# Fitting a minibinder to a glycoside hydrolase domain

A tryptophan sits in a loop of this target, its broad ring close to a β-strand and a short, partly hydrophobic helix. The target is a glycoside hydrolase family 65 C-terminal domain-containing protein from Bacillota, and the binder is a 93-residue miniprotein.

Target sequence: MYRVGLEDILGFRVEKDKLFINPCIPKDWEGYSIRYTYGNAIYNIEVKNPDKVNKGVRKIIADGVVVKEGHINLVGDGVEHFVAVEM

Starting binder: NLSPSEVFLQFLEILLRRKKKNPDLKYKLTIDLRQEGNIFYLKLTRPDTKKTISYEGSFELDENEPDFEERVNQERGKILVEILKKFIKEELQ

Predicted starting complex, target first:
Amino acid sequence: MYRVGLEDILGFRVEKDKLFINPCIPKDWEGYSIRYTYGNAIYNIEVKNPDKVNKGVRKIIADGVVVKEGHINLVGDGVEHFVAVEM
Amino acid sequence: NLSPSEVFLQFLEILLRRKKKNPDLKYKLTIDLRQEGNIFYLKLTRPDTKKTISYEGSFELDENEPDFEERVNQERGKILVEILKKFIKEELQ
């Protein structure tokens, strides 16, 4: 567990060019959004909690493609990206 | 004295209590993390039924600083706590 709100609660962590999302939020909280600028690119991250759980990620879809690696590779390509995270 | 995570949880609990009292209340939080050169911005936005309320903070940090990534995390945590305290004050009146 991380000690700051972005990492501890929202689970937002960036290491170099890798983005990790591991939320730990109250069960009744339905979700949140993070808009993250990476170079000249923008990553729009939407986290949804339809099953009302405290933590865990069931699926990540980046630009319409299911992410299987446990992280998202960030690219400074000047493009606006959409990341959907389902708890 | 509350830790940064405890302040965040306090803020979320206040919002959840208000949603219980008024289920039509909108509670989607938006965090904007932006960087321009060596300056890092953090903006937290809370929609209200009538308006959008947001606060922003920033700090400067050179990528050559010792422990740069940890320092960025620490500075973001400090700004986030200050912003959350403003929201909590606004909510409690």

All structures and binding outcomes here come from computational prediction, not from measurement.

At the start, the binder's first strand pairs with the target's strand from Ser33 to Thr37, while its first helix reaches from target Asp8 to that tryptophan, Trp29. Every substitution is in the binder, and each variant is made from and compared with the working design, the best one so far.

## 1. What happens with methionine in place of Leu42 and alanine in place of Gly77?

Leu42, in the second strand, grazes target Leu6, and Gly77, in the second helix, grazes target Val4. Predicted affinity is lower. Ala77 reaches target Tyr2 and Arg3, but Met42 finds no lasting partner, and contacts with target Ile9, Leu10 and Asp28 are lost elsewhere. The new side chains may nudge the binder out of position.

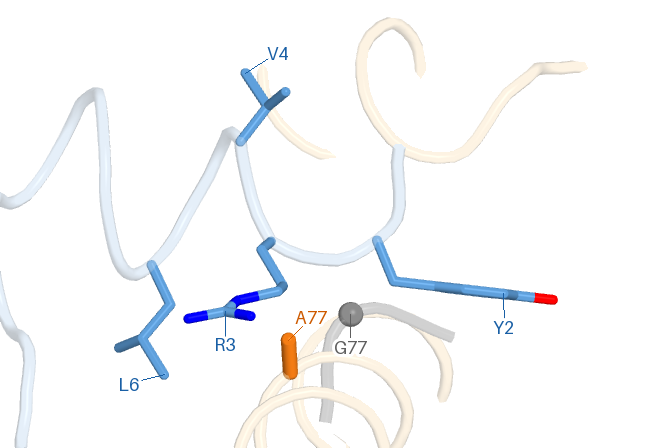
Alanine (orange) in place of Gly77 (gray), with target Tyr2, Arg3, Val4 and Leu6 in blue. Each close-up shows one of several predicted models, with close polar atoms joined by dashes; some don't hold up in repeat predictions, and the text doesn't count them.

## 2. What does valine in place of Ser5 do?

Ser5, in the first helix, hydrogen-bonds to target Asp8. This variant has far lower predicted affinity. Val5 rests against target Val4 instead, and binder Leu9 leaves target Ile9. A small polar side chain probably suits the aspartate's surroundings better than a branched hydrocarbon.

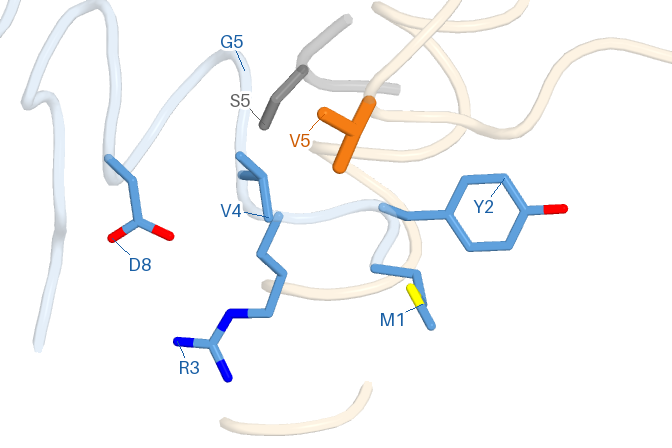
Valine in place of Ser5, with target Val4, Gly5 and Asp8.

## 3. How about tyrosine in place of Phe8 and isoleucine in place of Glu13?

On the first helix, Phe8 lies against target Gly5, Ile9 and Leu10, while Glu13 has no regular partner. Predicted affinity is much lower, and the binder cannot be placed reliably. Burying a hydroxyl in a nonpolar patch could be costly, though either substitution may be responsible.

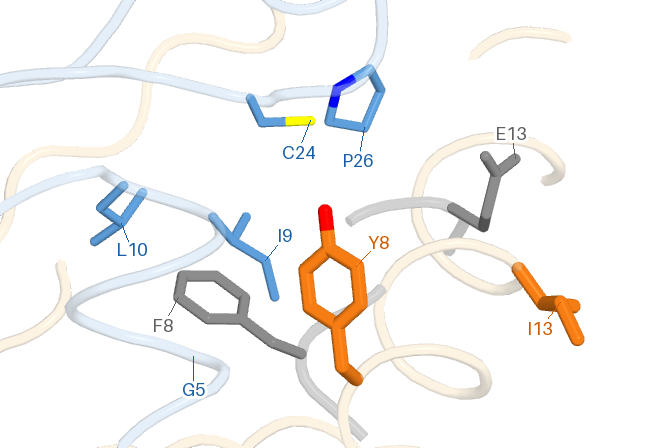
Tyrosine in place of Phe8 and isoleucine in place of Glu13, with target Ile9, Leu10 and Pro26.

## 4. What comes of tyrosine in place of Ile31 and serine in place of Asp32?

Ile31 pairs its backbone with target Ser33 and Arg35 and touches target Leu10 and Ile34. Asp32 leans on target Arg35. The result is far lower predicted affinity, with no dependable model of the complex. Tyrosine may be too large for the isoleucine's space, but it is not tested alone.

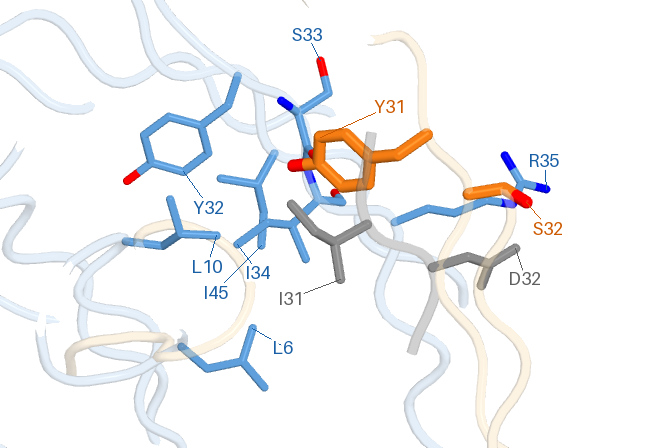
Tyrosine in place of Ile31 and serine in place of Asp32, laid onto the earlier pose beside target Leu10, Ile34 and Arg35.

## 5. How do methionine in place of Leu9 and tyrosine in place of Leu33 fare?

Leu9, in the first helix, touches target Ile9. Leu33, in the paired strand, nestles among target Leu6, Phe12, Ile34 and Tyr36. Predicted affinity is sharply lower. Met9 makes no lasting contact, and Tyr33 keeps only Tyr36 from that cluster and loses the backbone bond to target Arg35. The pocket may not accommodate a larger, polar-tipped ring.

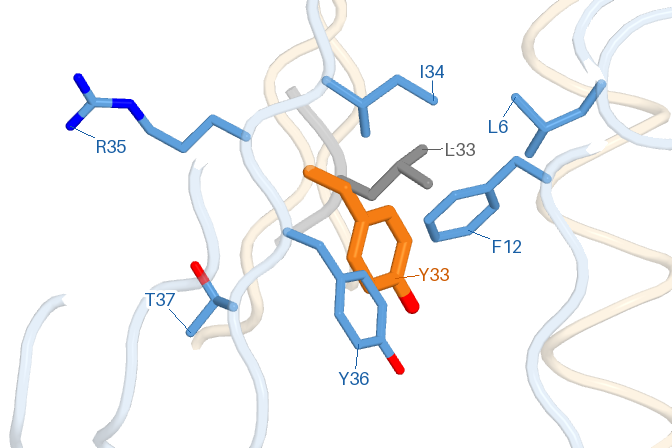
Tyrosine in place of Leu33, with target Leu6, Phe12, Ile34 and Tyr36.

## 6. What about glutamate in place of Asp32 and serine in place of Leu80?

Asp32 contacts target Arg35, and Leu80, in the second helix, covers target Gly5. Together the substitutions give much lower predicted affinity. Both contacts survive, and Ser80 even hydrogen-bonds to the backbone of target Leu6, so the contacts offer little explanation. Lost hydrophobic bulk at position 80 is one possibility.

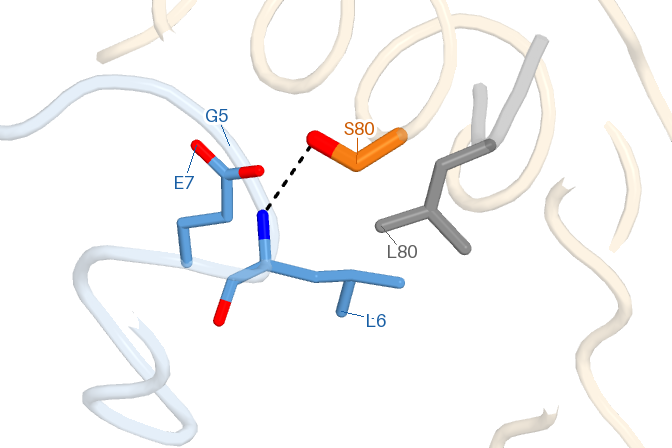
Serine in place of Leu80, with target Gly5, Leu6 and Glu7.

## 7. What happens with glutamate in place of Asp32 and aspartate in place of Glu69?

Asp32 sits against target Arg35, while Glu69, in the second helix, only brushes target Lys16. Predicted affinity is higher, and this becomes the working design. Both positions keep their contacts, and binder Leu80 now reaches target Leu6. The gain has no clear cause, but it suggests that Ser80 is the previous variant's liability.

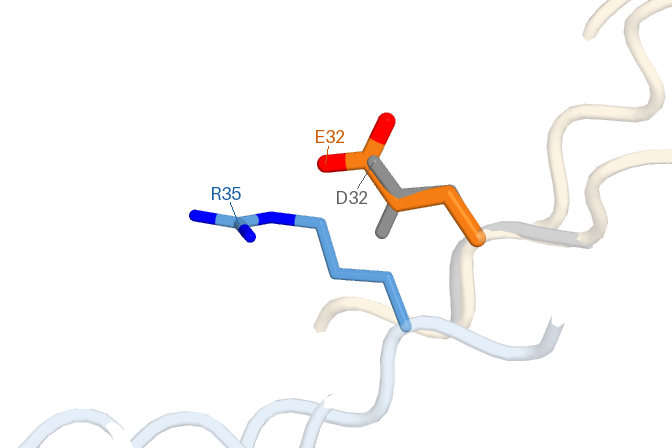
Glutamate in place of Asp32, with target Arg35.

## 8. What do asparagine in place of Asp69 and histidine in place of Asn73 do?

Asp69 skims target Lys16, and Asn73, a helical turn away, hydrogen-bonds to target Glu7. Predicted affinity comes out far lower. His73 still bonds to Glu7 and also presses against it, while Asn69 loses touch with the target. Removing a negative charge near the lysine might matter, as might the bulkier ring.

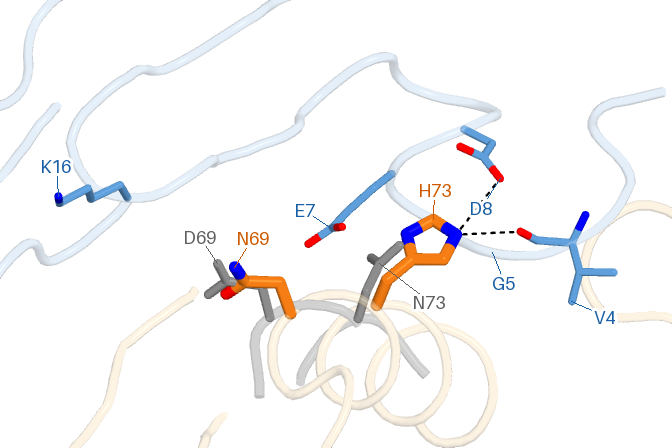
Histidine in place of Asn73 and asparagine in place of Asp69, with target Glu7 and Lys16.

## 9. How about isoleucine in place of Leu29 and serine in place of Arg34?

In the first strand, Leu29 touches target Trp29 and pairs with the backbone of target Ser33. Arg34 just reaches target Thr37. This pair has far lower predicted affinity. The binder's placement becomes uncertain, leaving no contacts that could explain why.

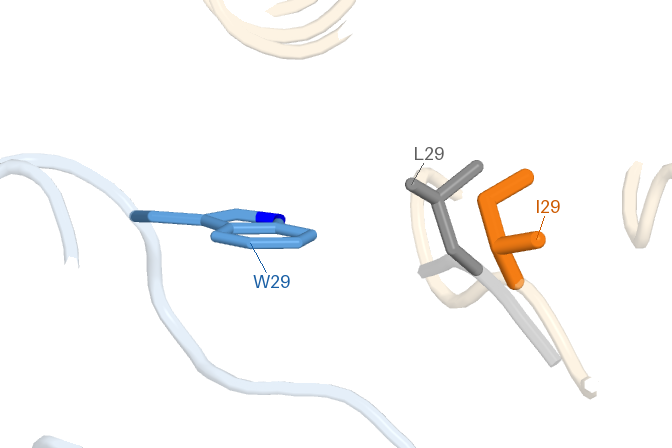
Isoleucine in place of binder Leu29, with target Trp29.

## 10. What comes of isoleucine in place of Leu9 and lysine in place of Glu70?

Leu9 rests on target Ile9 and Pro26, and Glu70, in the second helix, grazes target Met1. Predicted affinity is much lower. Neither new side chain holds a contact, and binder Leu16 leaves target Pro26. Either altered helix packing or the charge reversal could be the cause.

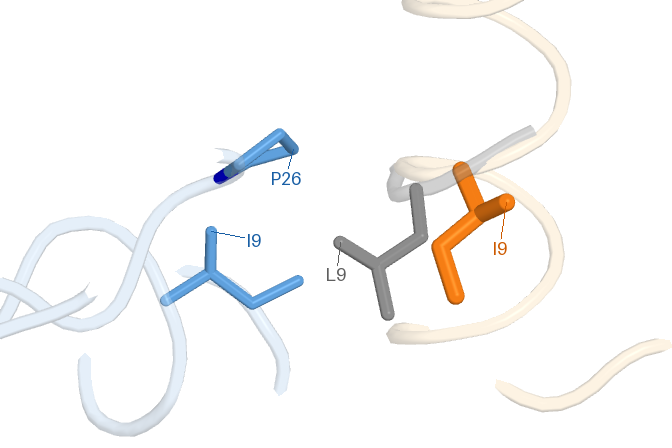
Isoleucine in place of binder Leu9, with target Ile9 and Pro26.

## 11. How do methionine in place of Leu12 and threonine in place of Asn73 fare?

Leu12, in the first helix, lies against target Pro26 and Trp29, and Asn73 bonds to target Glu7. The variant's predicted affinity is far lower. Met12 keeps those partners and adds target Ile9, while Thr73 touches target Arg3 and Glu7 without the hydrogen bond. That loss, or disturbed packing at binder Leu9 and Ile31, may outweigh the new contacts.

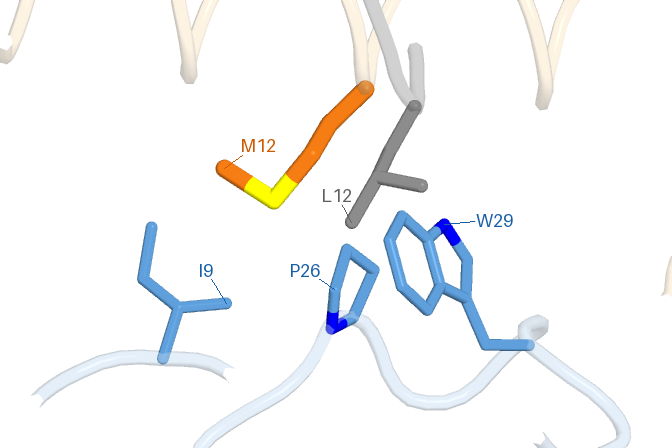
Methionine in place of Leu12, with target Ile9, Pro26 and Trp29.

## 12. What about isoleucine in place of Leu29 and alanine in place of Leu33?

Leu29 meets target Trp29, and Leu33 fills the pocket of target Leu6, Phe12, Ile34 and Tyr36. Predicted affinity is lower by a wide margin. Backbone pairing holds and Ile29 still touches the tryptophan, but Ala33 reaches none of the pocket. The vacancy is a likely cause, although Ile29 may contribute.

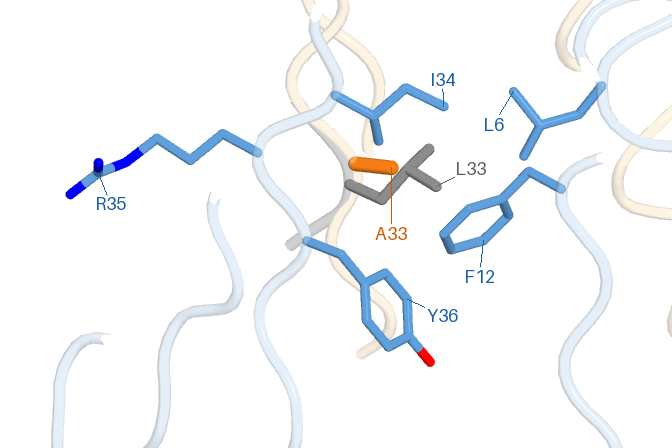
Alanine in place of Leu33, with target Leu6, Phe12, Ile34 and Tyr36.

## 13. What do glutamate in place of Pro47 and methionine in place of Leu80 do?

Pro47, in the second strand, has no lasting target contact, and Leu80 touches target Gly5 and Leu6. The pair gives higher predicted affinity, so both are kept. Met80 only brushes Leu6, while binder Leu15 and Tyr27 settle against target Trp29. The benefit may be indirect and cannot be assigned to either substitution.

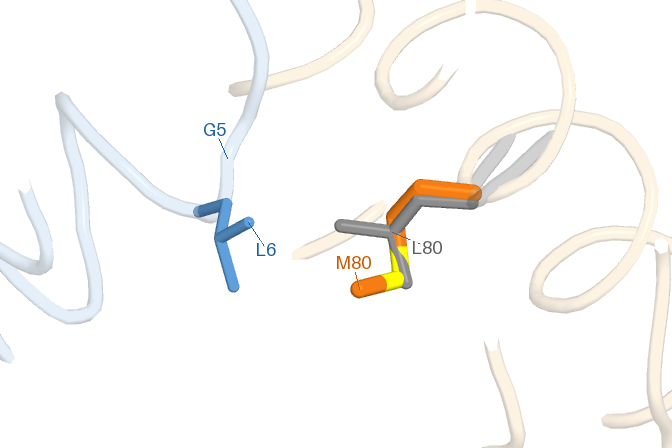
Methionine in place of Leu80, with target Gly5 and Leu6.

## 14. What happens with arginine in place of Leu15 and isoleucine in place of Leu16?

Both first-helix leucines touch target Trp29, and Leu16 also meets target Pro26 and Asp28. Predicted affinity is far lower. Arg15 has no steady partner, Ile16 scarcely reaches the tryptophan, and the binder shifts, breaking the salt bridge from its Lys19 to target Glu30. The ring seems to need close hydrophobic cover.

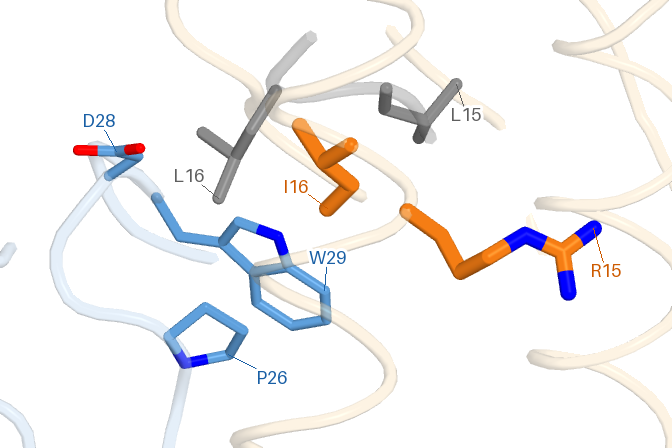
Isoleucine in place of Leu16 and arginine in place of Leu15, with target Pro26, Asp28 and Trp29.

## 15. What does isoleucine in place of Leu9 do alone?

Leu9 contacts target Ile9 and Pro26. Predicted affinity is higher, and the substitution joins the working design. The isoleucine keeps only Pro26, while binder Leu12 gains target Ile25 and binder Ser5 loses its bond to target Asp8. The helix may sit more comfortably overall. This points to Lys70 as the problem in variant 10, though the backgrounds differ.

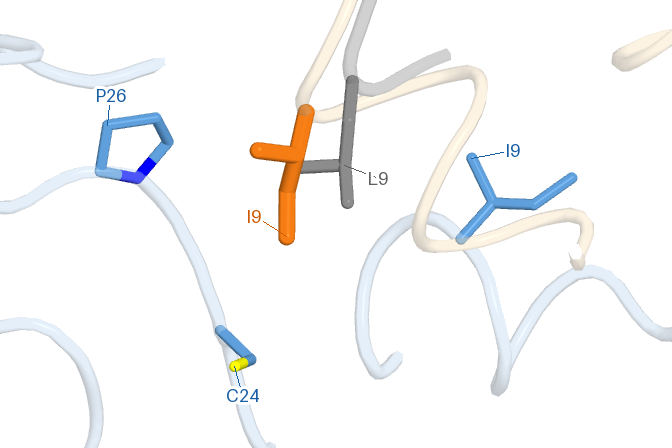
Isoleucine in place of binder Leu9, with target Ile9, Cys24 and Pro26.

## 16. How about leucine in place of Val7 and valine in place of Leu29?

Val7, in the first helix, has no regular target partner, and Leu29 touches target Trp29. With higher predicted affinity, this variant becomes the working design. Leu7 also lacks a partner. Val29 keeps the backbone bond to target Ser33 and now meets target Tyr32, as does binder Phe8. The smaller side chain may make room for that ring, though Leu7 could help indirectly.

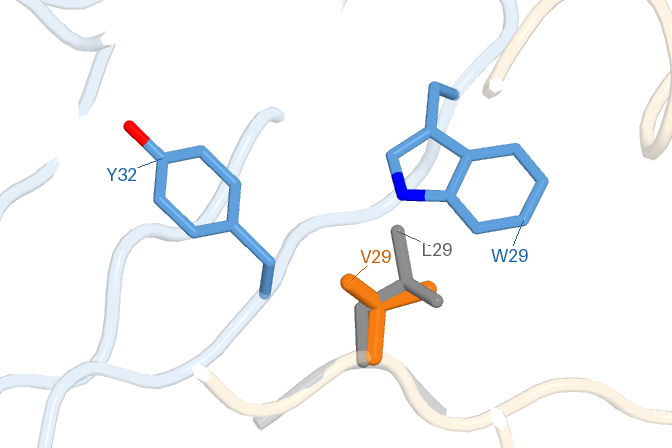
Valine in place of binder Leu29, with target Trp29 and Tyr32.

## 17. How do leucine in place of Pro4 and aspartate in place of Ser5 fare?

At the start of the first helix, Pro4 touches target Val4 and Ser5 touches target Asp8. Predicted affinity is lower. Leu4 moves to target Leu10, Asp5 only skims target Leu10 and Cys24, and binder Leu33 loses part of its pocket. Repulsion between the new aspartate and target Asp8 may contribute.

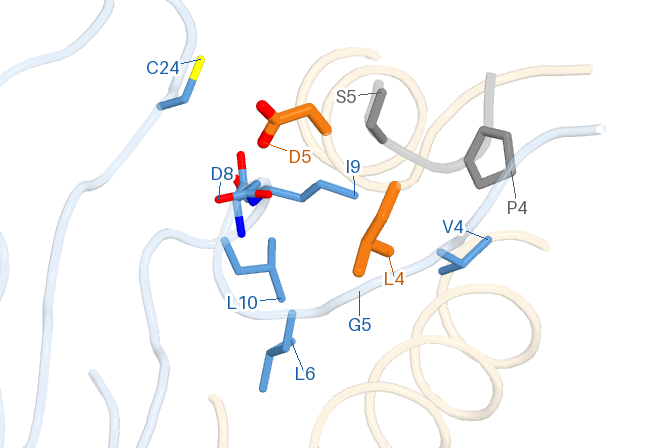
Leucine in place of Pro4 and aspartate in place of Ser5, with target Val4, Asp8 and Leu10.

## 18. What comes of glycine in place of Tyr27 and serine in place of Thr30?

Tyr27, in a loop, leans on target Trp29, and Thr30, in the first strand, on target Ser33. The outcome is lower predicted affinity. Gly27 forms backbone hydrogen bonds to target Trp29 and Glu30, and Ser30 bonds to target Ser33, but the binder shifts and its Phe8 leaves target Tyr32. The new bonds apparently do not repay the lost packing.

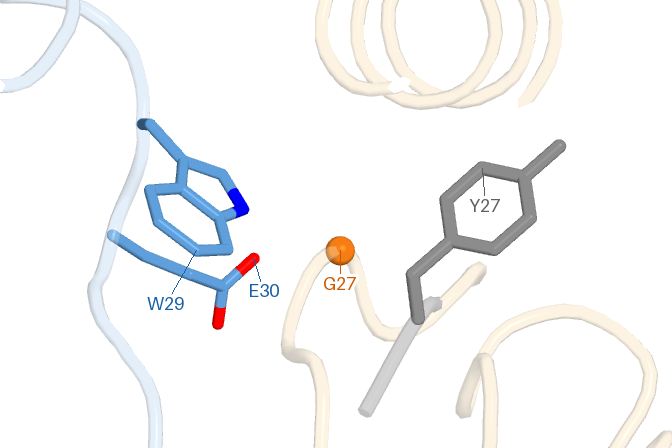
Glycine in place of Tyr27, with target Trp29 and Glu30.

## What this target wants from a binder

The best design is variant 16, with far higher predicted affinity than the start. It carries Leu7, Ile9, Val29, Glu32, Glu47, Asp69 and Met80.

Final binder: NLSPSELFIQFLEILLRRKKKNPDLKYKVTIELRQEGNIFYLKLTREDTKKTISYEGSFELDENEPDFDERVNQERGKIMVEILKKFIKEELQ

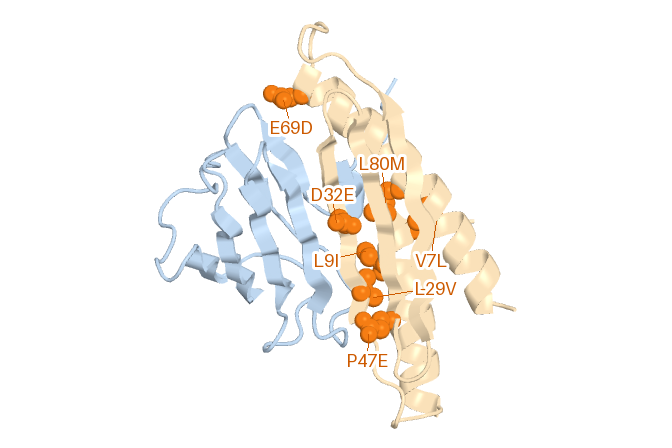
The final complex, with the target pale blue, the binder pale orange and side chains that differ from the start as orange spheres.

The predictions favor a binder strand that pairs with target Ser33, Arg35 and Thr37 and carries well-sized aliphatic side chains: Val29 against target Tyr32, Ile31 against target Leu10 and Ile34, and Leu33 in the pocket by target Phe12.

They also favor hydrophobic cover for the target's loop around Pro26 and Trp29, supplied by binder Ile9, Leu12, Leu15, Leu16 and Tyr27. Binder Phe8 suits target Leu10, and the small, neutral Ser5 suits target Asp8. On the binder's second helix, the favored pattern is nonpolar Met80 against the target's helix, Asn73 bonding to that helix's backbone, and acidic Asp69 and Glu70 near target Lys16 and Arg13.

Most substitutions come in pairs, so the warnings are inferences. The predictions argue against tyrosine at binder positions 8, 31 and 33, alanine at 33, valine or aspartate at 5, lysine at 70, serine at 80, and uncovering the target's tryptophan.